# Nanobody swaps against chloroplastic adenylosuccinate synthetase

The target is chloroplastic adenylosuccinate synthetase from Pentapetalae.

Target sequence: MLDIDFGTYPFVTSSSPSAGGICTGLGIAPRVLGDLVGVVKAYTTRVGSGPFPTENLGKEGDLLRLQGQEFGTTTGRPRRCGWLDIVALKYCCQINGFSSLNLTKLDVLSDFPAIQLGVAYKTSDGTPIKSFPGDLRLLEQVKVEYEVLPGWNSDISNVRSYSELPKAARQYVERIEELVGVPIHYIGVRPGRDALIYK

Starting nanobody, numbered sequentially along the chain: QVQLQESGGGLVQPGGSLRLSCAASGRSISDYNSSWFRQAPGKEREFVAVANARNGRTFYADSVQGRFTVSRDDAKNTVYLQMNSLKPEDTAVYYCAIHSSRSSGSLELYWGQGTQVTVSA

This is the structural model for those sequences.
Amino acid sequence: MLDIDFGTYPFVTSSSPSAGGICTGLGIAPRVLGDLVGVVKAYTTRVGSGPFPTENLGKEGDLLRLQGQEFGTTTGRPRRCGWLDIVALKYCCQINGFSSLNLTKLDVLSDFPAIQLGVAYKTSDGTPIKSFPGDLRLLEQVKVEYEVLPGWNSDISNVRSYSELPKAARQYVERIEELVGVPIHYIGVRPGRDALIYK
Amino acid sequence: QVQLQESGGGLVQPGGSLRLSCAASGRSISDYNSSWFRQAPGKEREFVAVANARNGRTFYADSVQGRFTVSRDDAKNTVYLQMNSLKPEDTAVYYCAIHSSRSSGSLELYWGQGTQVTVSA
């Protein structure tokens, strides 16, 4: 059973030992000209226990799971789902040395009227957290500050060029680039290698 | 208790302007992202505009970009939507919403009751 579907390179999942596995669910594409490419979903998932600051236990998390088919392929167990955690993604890019990102499963977001990004962490009393917490107990207690962006409410699974994506979808991709500081070169809009958009 | 009260709707001719207000109580809007949605008869509720609290960034639906302006007055705990160059297709009930987050991952989302905007010749 083949469940990996990427353009030129095979998908690999990075298992980082840092911060209790906060980088779980990131993949690494093979290097091109010495560059290291991260593979990330357009939203955040986690398997197993551990801190998940942007975890959504409500209806939006349920919809992410359903639309993204976020269940274990062998066990059938539901994965934890939430909005994309920019703070964690930026940290993971820094510790892994990613020079660019491939953003996958953007189509999973197509039915949300509004979409969010987790852009900062704060303490319970509202004080900004200036550096990524290395302490798992602190990470479990952070509050996430969200930025709200418009949804696109349209099927993008057949889009094959970046300029043809809805404006709201392009805004989402470009905002991630701006916040993380790492370019996004490929965008997945459905399962399958032929469903990648080059940016 | 969180309450959002919209006002300023009404009947207006095409090309006209309206300013909607959303007065919040029970929460300070300075801690929340503030948004407007609308729902026309027989259609699903759609995003109109958002004012994000952290950095002041605003986003608009394509259908209203350049015509509508969202703003907020934290001292008055009020969110505004200035609607210019109104078209018949802008006819809808307009809803104010505020968004927050929790460590449990559940998004708090509070809605107002809505205010009717009708654009007709």
């Amino acid at each position: 059973m083949l469940d990996i579907d990427f353009g030129t390179y095979p998908f690999v999942t990075s298992s980082s030992p840092s911060a209790g596995g906060i980088c779980t669910g990131l993949g690494i594409a093979p290097r091109v000209l010495g560059d290291l490419v991260g593979v990330v979903k357009a939203y955040t998932t986690r398997v197993g226990s551990g801190p998940f600051p942007t975890e959504n236990l409500g209806k939006e998390g349920d919809l992410l799971r359903l639309q993204g088919q976020e269940f274990g392929t062998t066990t059938g167990r539901p994965r934890r789902c939430g909005w994309l955690d920019i703070v964690a993604l930026k940290y993971c890019c820094q510790i892994n040395g990613f020079s660019s990102l491939n953003l996958t499963k953007l189509d999973v977001l197509s039915d949300f009227p509004a979409i969010q990004l987790g852009v900062a962490y704060k303490t319970s009393d509202g004080t900004p957290i200036k550096s990524f917490p290395g302490d798992l107990r602190l990470l479990e207690q952070v509050k996430v500050e969200y930025e709200v962006l418009p949804g696109w409410n349209s099927d993008i699974s057949n889009v094959r060029s970046y300029s043809e994506l809805p404006k709201a979808a392009r805004q989402y991709v470009e905002r991630i680039e701006e916040l993380v500081g790492v370019p996004i070169h490929y965008i997945g809009v459905r399962p399958g290698r032929d469903a990648l958009i080059y940016k | 208790q969180v309450q959002l009260q919209e006002s300023g709707g009404g009947l207006v001719q095409p090309g006209g302007s309206l300013r909607l207000s959303c007065a919040a109580s029970g929460r300070s809007i300075s801690d929340y992202n503030s948004s407007w949605f609308r729902q026309a008869p027989g259609k699903e509720r759609e995003f109109v505009a958002v004012a994000n609290a952290r950095n002041g960034r605003t986003f608009y639906a394509d259908s209203v970009q350049g015509r509508f302006t969202v703003s907020r007055d934290d001292a008055k705990n009020t969110v505004y939507l200035q609607m210019n160059s109104l078209k018949p297709e802008d006819t809808a009930v307009y809803y104010c919403a505020i968004h927050s987050s929790r460590s449990s991952g559940s998004l708090e989302l509070y809605w107002g009751q809505g205010t009717q905007v009708t654009v007709s010749a």

All structures and binding effects described here are computed, not measured.

## Step 1: S103P

When introduced into the binder's CDR3, S103P is predicted to impair binding. The serine has no stable target contact, yet the proline variant cannot be placed reliably. Proline may restrict a backbone shape that the loop needs. The starting design remains the baseline.

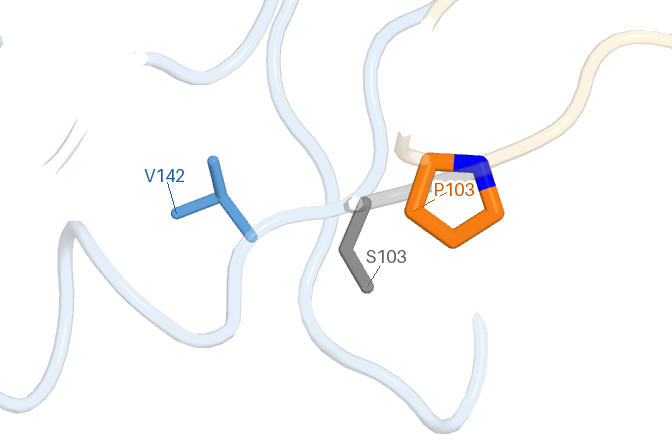
S103P near target V142, with the old side chain gray, the new one orange and target residues blue. Here and below, any dashes link polar atoms that lie close in one sampled model; the text goes by what most predictions agree on, which may be fewer bonds.

## Step 2: N52I+R57D

Model output for N52I+R57D in CDR2 indicates impaired binding. Binder N52 lies against target E147 and hydrogen-bonds to the V148 backbone, while binder R57 forms a salt bridge with target E178 beside the like-charged R175. Neither new side chain can reproduce those bonds, but the variant's pose is uncertain and the swaps' effects cannot be separated. Both are dropped.

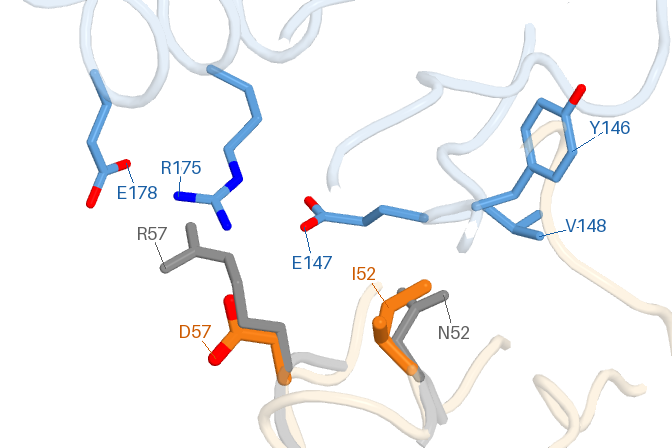
N52I+R57D laid onto the earlier pose, with target Y146, E147, V148, R175 and E178.

## Step 3: R57Y

R57Y is expected to undermine the interaction. Tyrosine gives up the charge that pairs with target E178, and no dependable pose emerges. The cause is unclear, though a bulky ring may fit poorly beside target R175. The baseline stands.

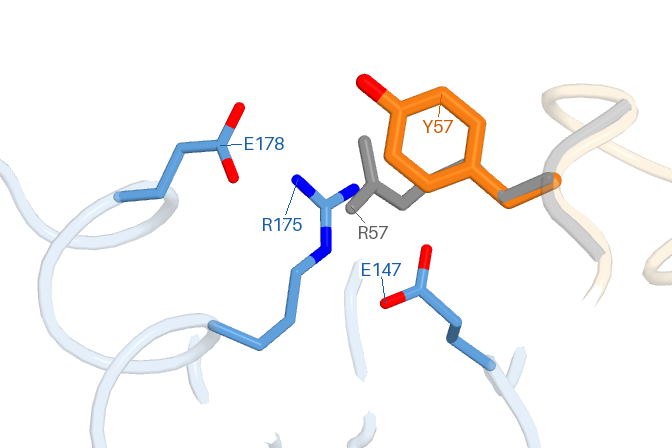
R57Y with target E147, R175 and E178.

## Step 4: S104P

In CDR3, S104P has essentially no predicted effect on binding. The serine has no lasting contact, and proline only grazes target F52, P53 and E55. This position appears to contribute little, and the swap is not kept.

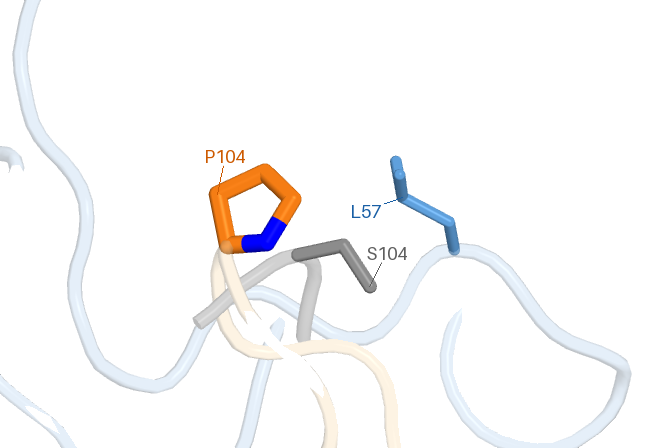
S104P near target L57.

## Step 5: R54F

For R54F in CDR2, the model gives greatly improved binding. Arginine rests against target V119 and forms a salt bridge with E145. Phenylalanine loses the bridge but covers V119, A120 and E145, suggesting that this strand surface rewards a flat, hydrophobic ring more than a charge. Elsewhere, binder F59 gains contact with target E147, and binder R57 loses its bridge to target E178. This variant becomes the baseline.

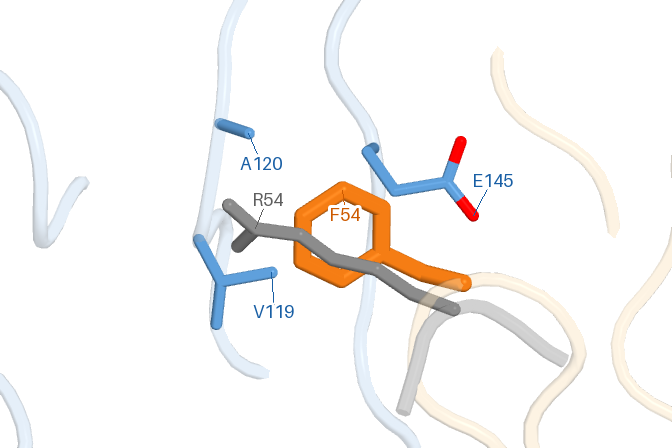
R54F with target V119, A120 and E145.

## Step 6: G105S

G105S leaves the modelled interaction largely undisturbed. This CDR3 glycine brushes target E55 and N56, and serine brushes only E55. The added hydroxyl finds no bonding partner, and the baseline is retained.

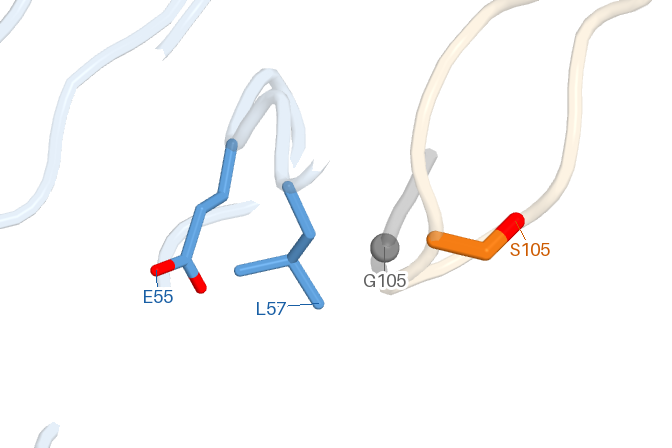
G105S with target E55 and L57.

## Step 7: S104G

Introducing S104G has little effect on predicted binding. Serine makes no consistent contact, and glycine only skims target F52, P53, E55 and L57. Both rigid proline and flexible glycine are thus tolerated here. The swap is set aside.

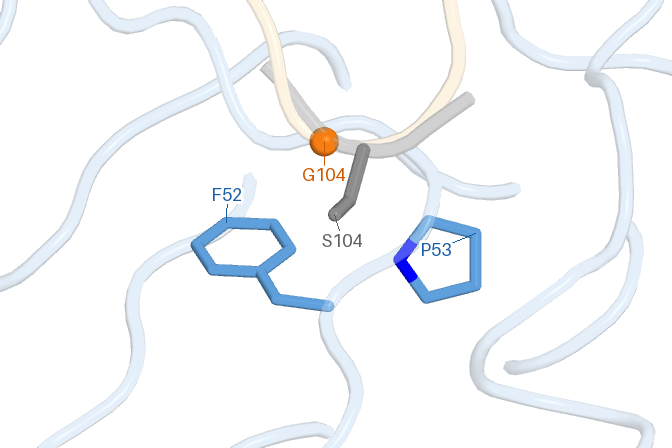
S104G with target F52 and P53.

## Step 8: N55S

The computed result for N55S in CDR2 is improved binding. Both side chains hydrogen-bond to target E147. Binder R57 regains its salt bridge with target E178, while binder L107 loses contact with target Y146. The smaller serine may let the loop settle better while keeping its bond. N55S joins the baseline.

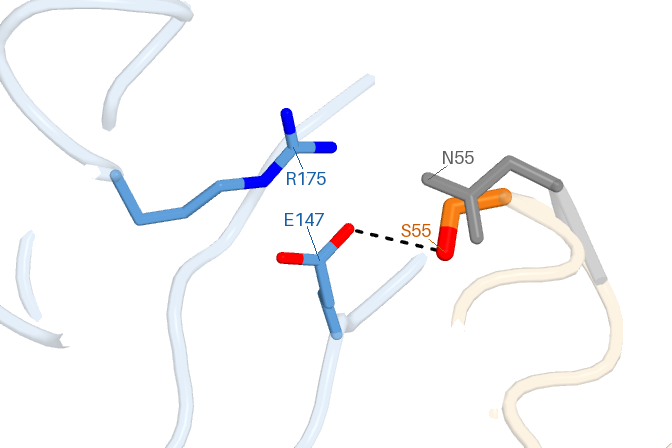
N55S with target E147 and R175.

## Step 9: H99I+L107R

With H99I+L107R in CDR3, the predicted interaction is severely undermined. Histidine sits against target V148, whereas isoleucine hardly reaches V148 or Q116. At binder position 107, arginine trades leucine's contact with target Q116 for a salt bridge with E60. Binder S103 also gains a backbone hydrogen bond to target V144. Lost packing may outweigh these polar gains, although neither swap is tested alone. Both are discarded.

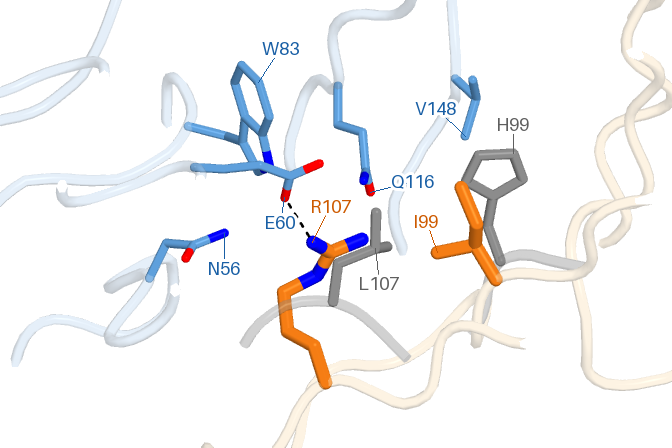
H99I+L107R with target N56, E60, W83, Q116 and V148.

## Step 10: N33T

Placed in CDR1, N33T is predicted to have little effect on binding. Threonine keeps asparagine's contact with target V148 but loses its hydrogen bond to the Y146 backbone. The pose shifts, and binder G105, S106 and L107 form hydrogen bonds with target Y146, N56 and Q116, respectively, which may compensate. The baseline keeps N33.

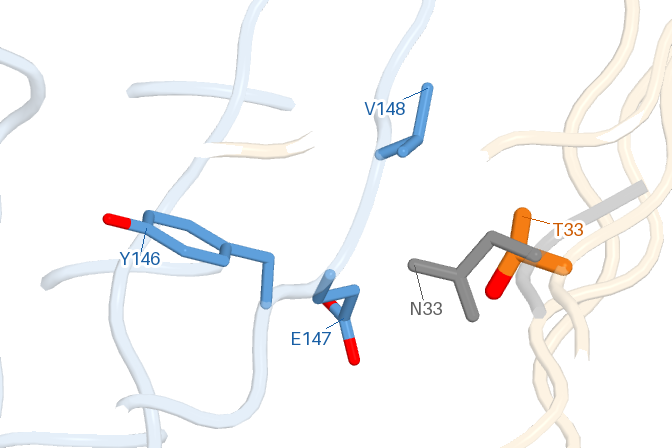
N33T with target Y146, E147 and V148.

## Step 11: V50L

Model output for V50L in CDR2 shows greatly impaired binding. Both residues contact target V148, but the surroundings rearrange. Binder N33 loses its bond to target Y146, binder F59 moves from target E147 to Q171, and binder D62 loses packing against target K167. Binder S55 and R57 gain interactions with target E147, yet the longer leucine probably crowds a closely fitted spot. V50 stays.

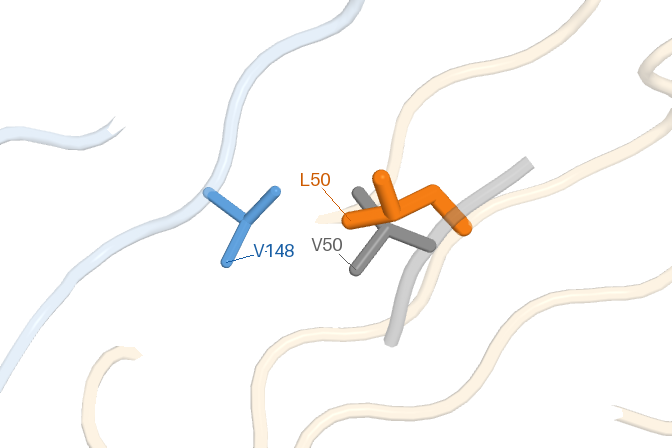
V50L with target V148.

## Step 12: F54Y+S103Y

F54Y+S103Y is expected to reinforce the interaction. Binder Y54 keeps the ring contacts with target V119, A120 and E145 and extends to K122. Binder S103 only grazes target V144 and Y146, whereas Y103 lies along K143 and E145 and hydrogen-bonds to E145. Tyrosine plausibly suits these long, charged side chains by offering both a ring and a hydroxyl. The gain cannot be assigned to either swap, and both enter the baseline.

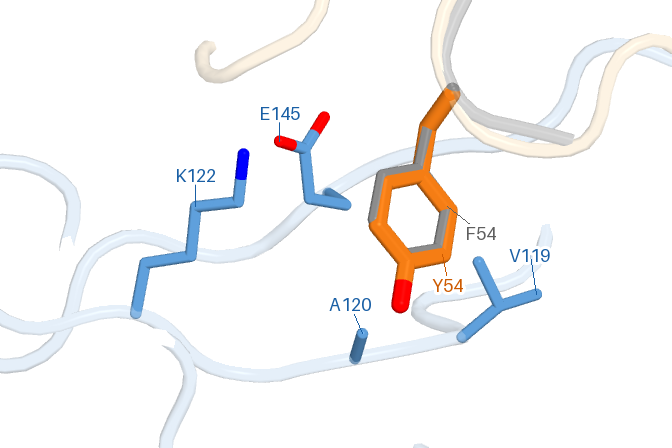
F54Y with target V119, A120, K122 and E145.

## Step 13: R57G

In this baseline, R57G has almost no predicted effect on binding. Arginine contacts target E147 and R175 and bridges to E178, while glycine merely brushes E147. Attraction to E178 may be offset by repulsion from R175. The bridge appears dispensable here, so its loss alone is unlikely to explain step 3. The swap is not adopted.

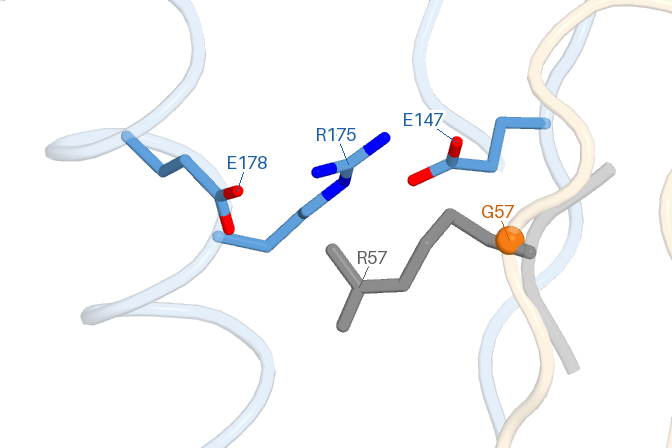
R57G with target E147, R175 and E178.

## Step 14: Y103W+E108W

For Y103W+E108W in CDR3, the prediction is impaired binding. Binder W103 lacks tyrosine's packing and hydrogen bond with target E145 and only skims K143. Binder E108 grazes target E60, and W108 finds no stable partner. Binder R102 also loses its bonds to target E145 and Y146, as does binder S106 to target Q116. The large rings may unsettle the loop, but either could be responsible. Neither is kept.

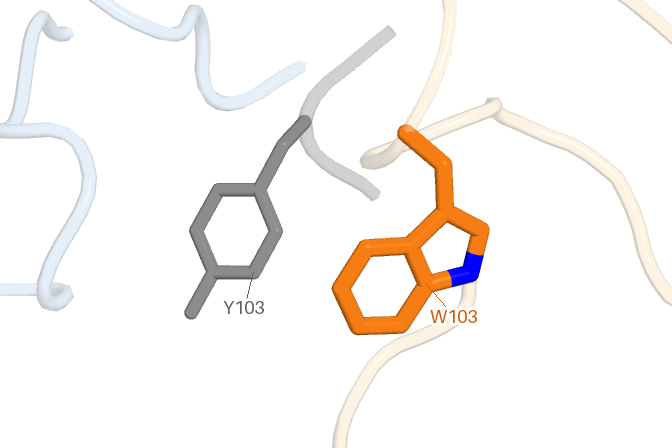
Y103W, with the old binder laid onto the new pose and no target residue close enough to draw.

## Step 15: N33P+N52H

Due to N33P+N52H, the modelled interaction is strongly undermined. Both binder asparagines contact target V148, with N33 bonding to the Y146 backbone and N52 to the V148 backbone. The variant has no trustworthy pose. Replacing both amides may release the binder from this strand, though the individual effects are unresolved. The baseline is unchanged.

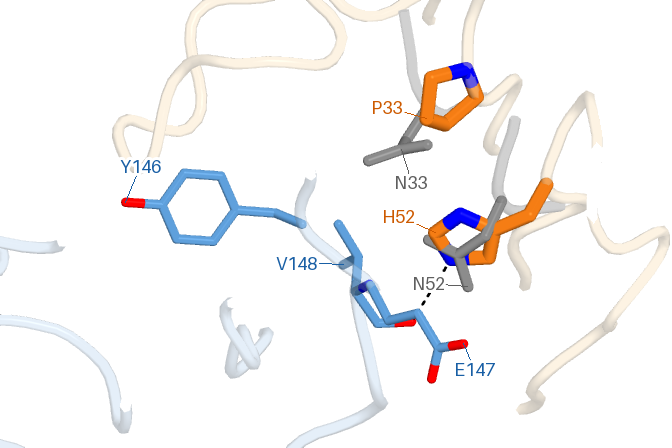
N33P+N52H with target Y146, E147 and V148.

## Step 16: N52I

Introduced alone, N52I is predicted to impair binding severely. Asparagine fits against target E147 and V148 and bonds to the V148 backbone, which isoleucine's side chain cannot do. The model again fails to settle on a pose. Every variant replacing N52 fares worse, consistent with its amide serving as an anchor. N52 is retained.

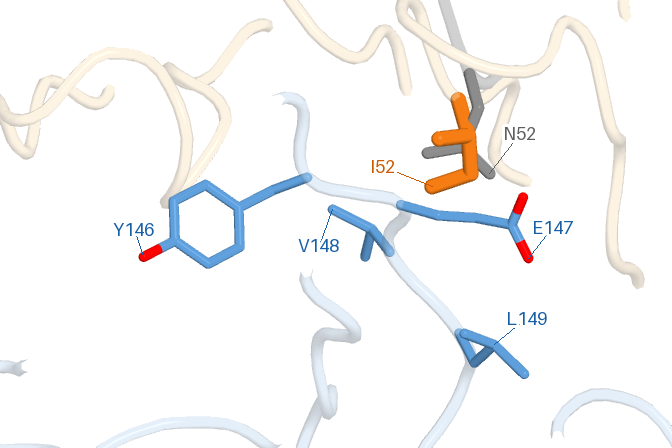
N52I laid onto the earlier pose, with target Y146, E147, V148 and L149.

## Step 17: G105E

The model reports essentially unaltered binding for G105E. Glutamate preserves glycine's backbone hydrogen bonds to target N56 and W83, adds one to Q116, and leans on N56 and Y146. Another bond to target Q116 passes from binder S106 to S104. The added contacts bring no clear benefit, perhaps because this position works mainly through its backbone. The swap is not carried forward.

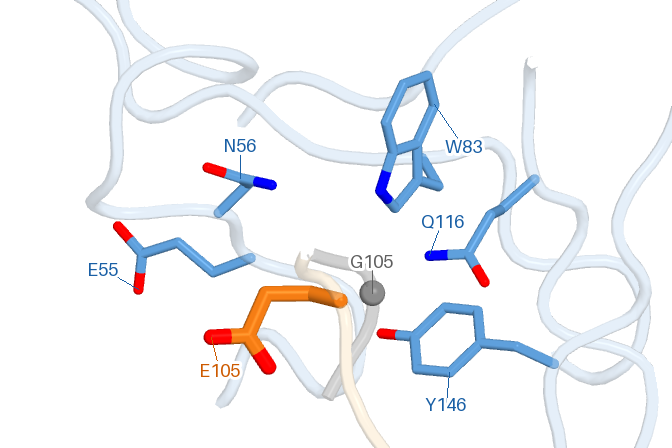
G105E with target E55, N56, W83, Q116 and Y146.

## Final design

The best design is the baseline from step 12, carrying R54Y+N55S+S103Y relative to the start. Its predicted binding is far better, and its interface is modelled with confidence.

Final sequence: QVQLQESGGGLVQPGGSLRLSCAASGRSISDYNSSWFRQAPGKEREFVAVANAYSGRTFYADSVQGRFTVSRDDAKNTVYLQMNSLKPEDTAVYYCAIHSSRYSGSLELYWGQGTQVTVSA

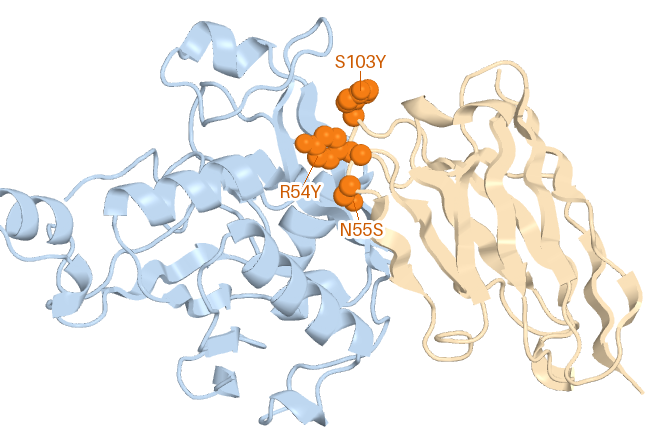
The final complex, with the target pale blue, the binder pale orange and side chains that differ from the start as orange spheres.

## What the target wants from a binder

The predictions favor an interface centered on the target strand from K143 to P150. Around target V148, they favor a hydrogen-bonding asparagine at binder position 52 and a compact valine at 50, with N33 and H99 alongside. An aromatic ring at binder position 54, covering target V119, A120 and E145, gives the largest predicted gain. A small hydrogen-bonding serine at 55 suits target E147, and tyrosine at 103, tested together with Y54, suits target K143 and E145.

In the final model, binder F47 and F59 cover target P150, binder D62 pairs with target K167, and binder R102 pairs with target E145, though none is varied. Binder positions 104 and 105 tolerate the swaps tried without gain, as do threonine at 33 and glycine at 57.

The predictions disfavor replacing binder N52, leucine at 50, tyrosine at 57 and proline at 103, along with the pairs H99I+L107R and Y103W+E108W. Overall, they favor close packing and the N52 bond to the target backbone over additional salt bridges.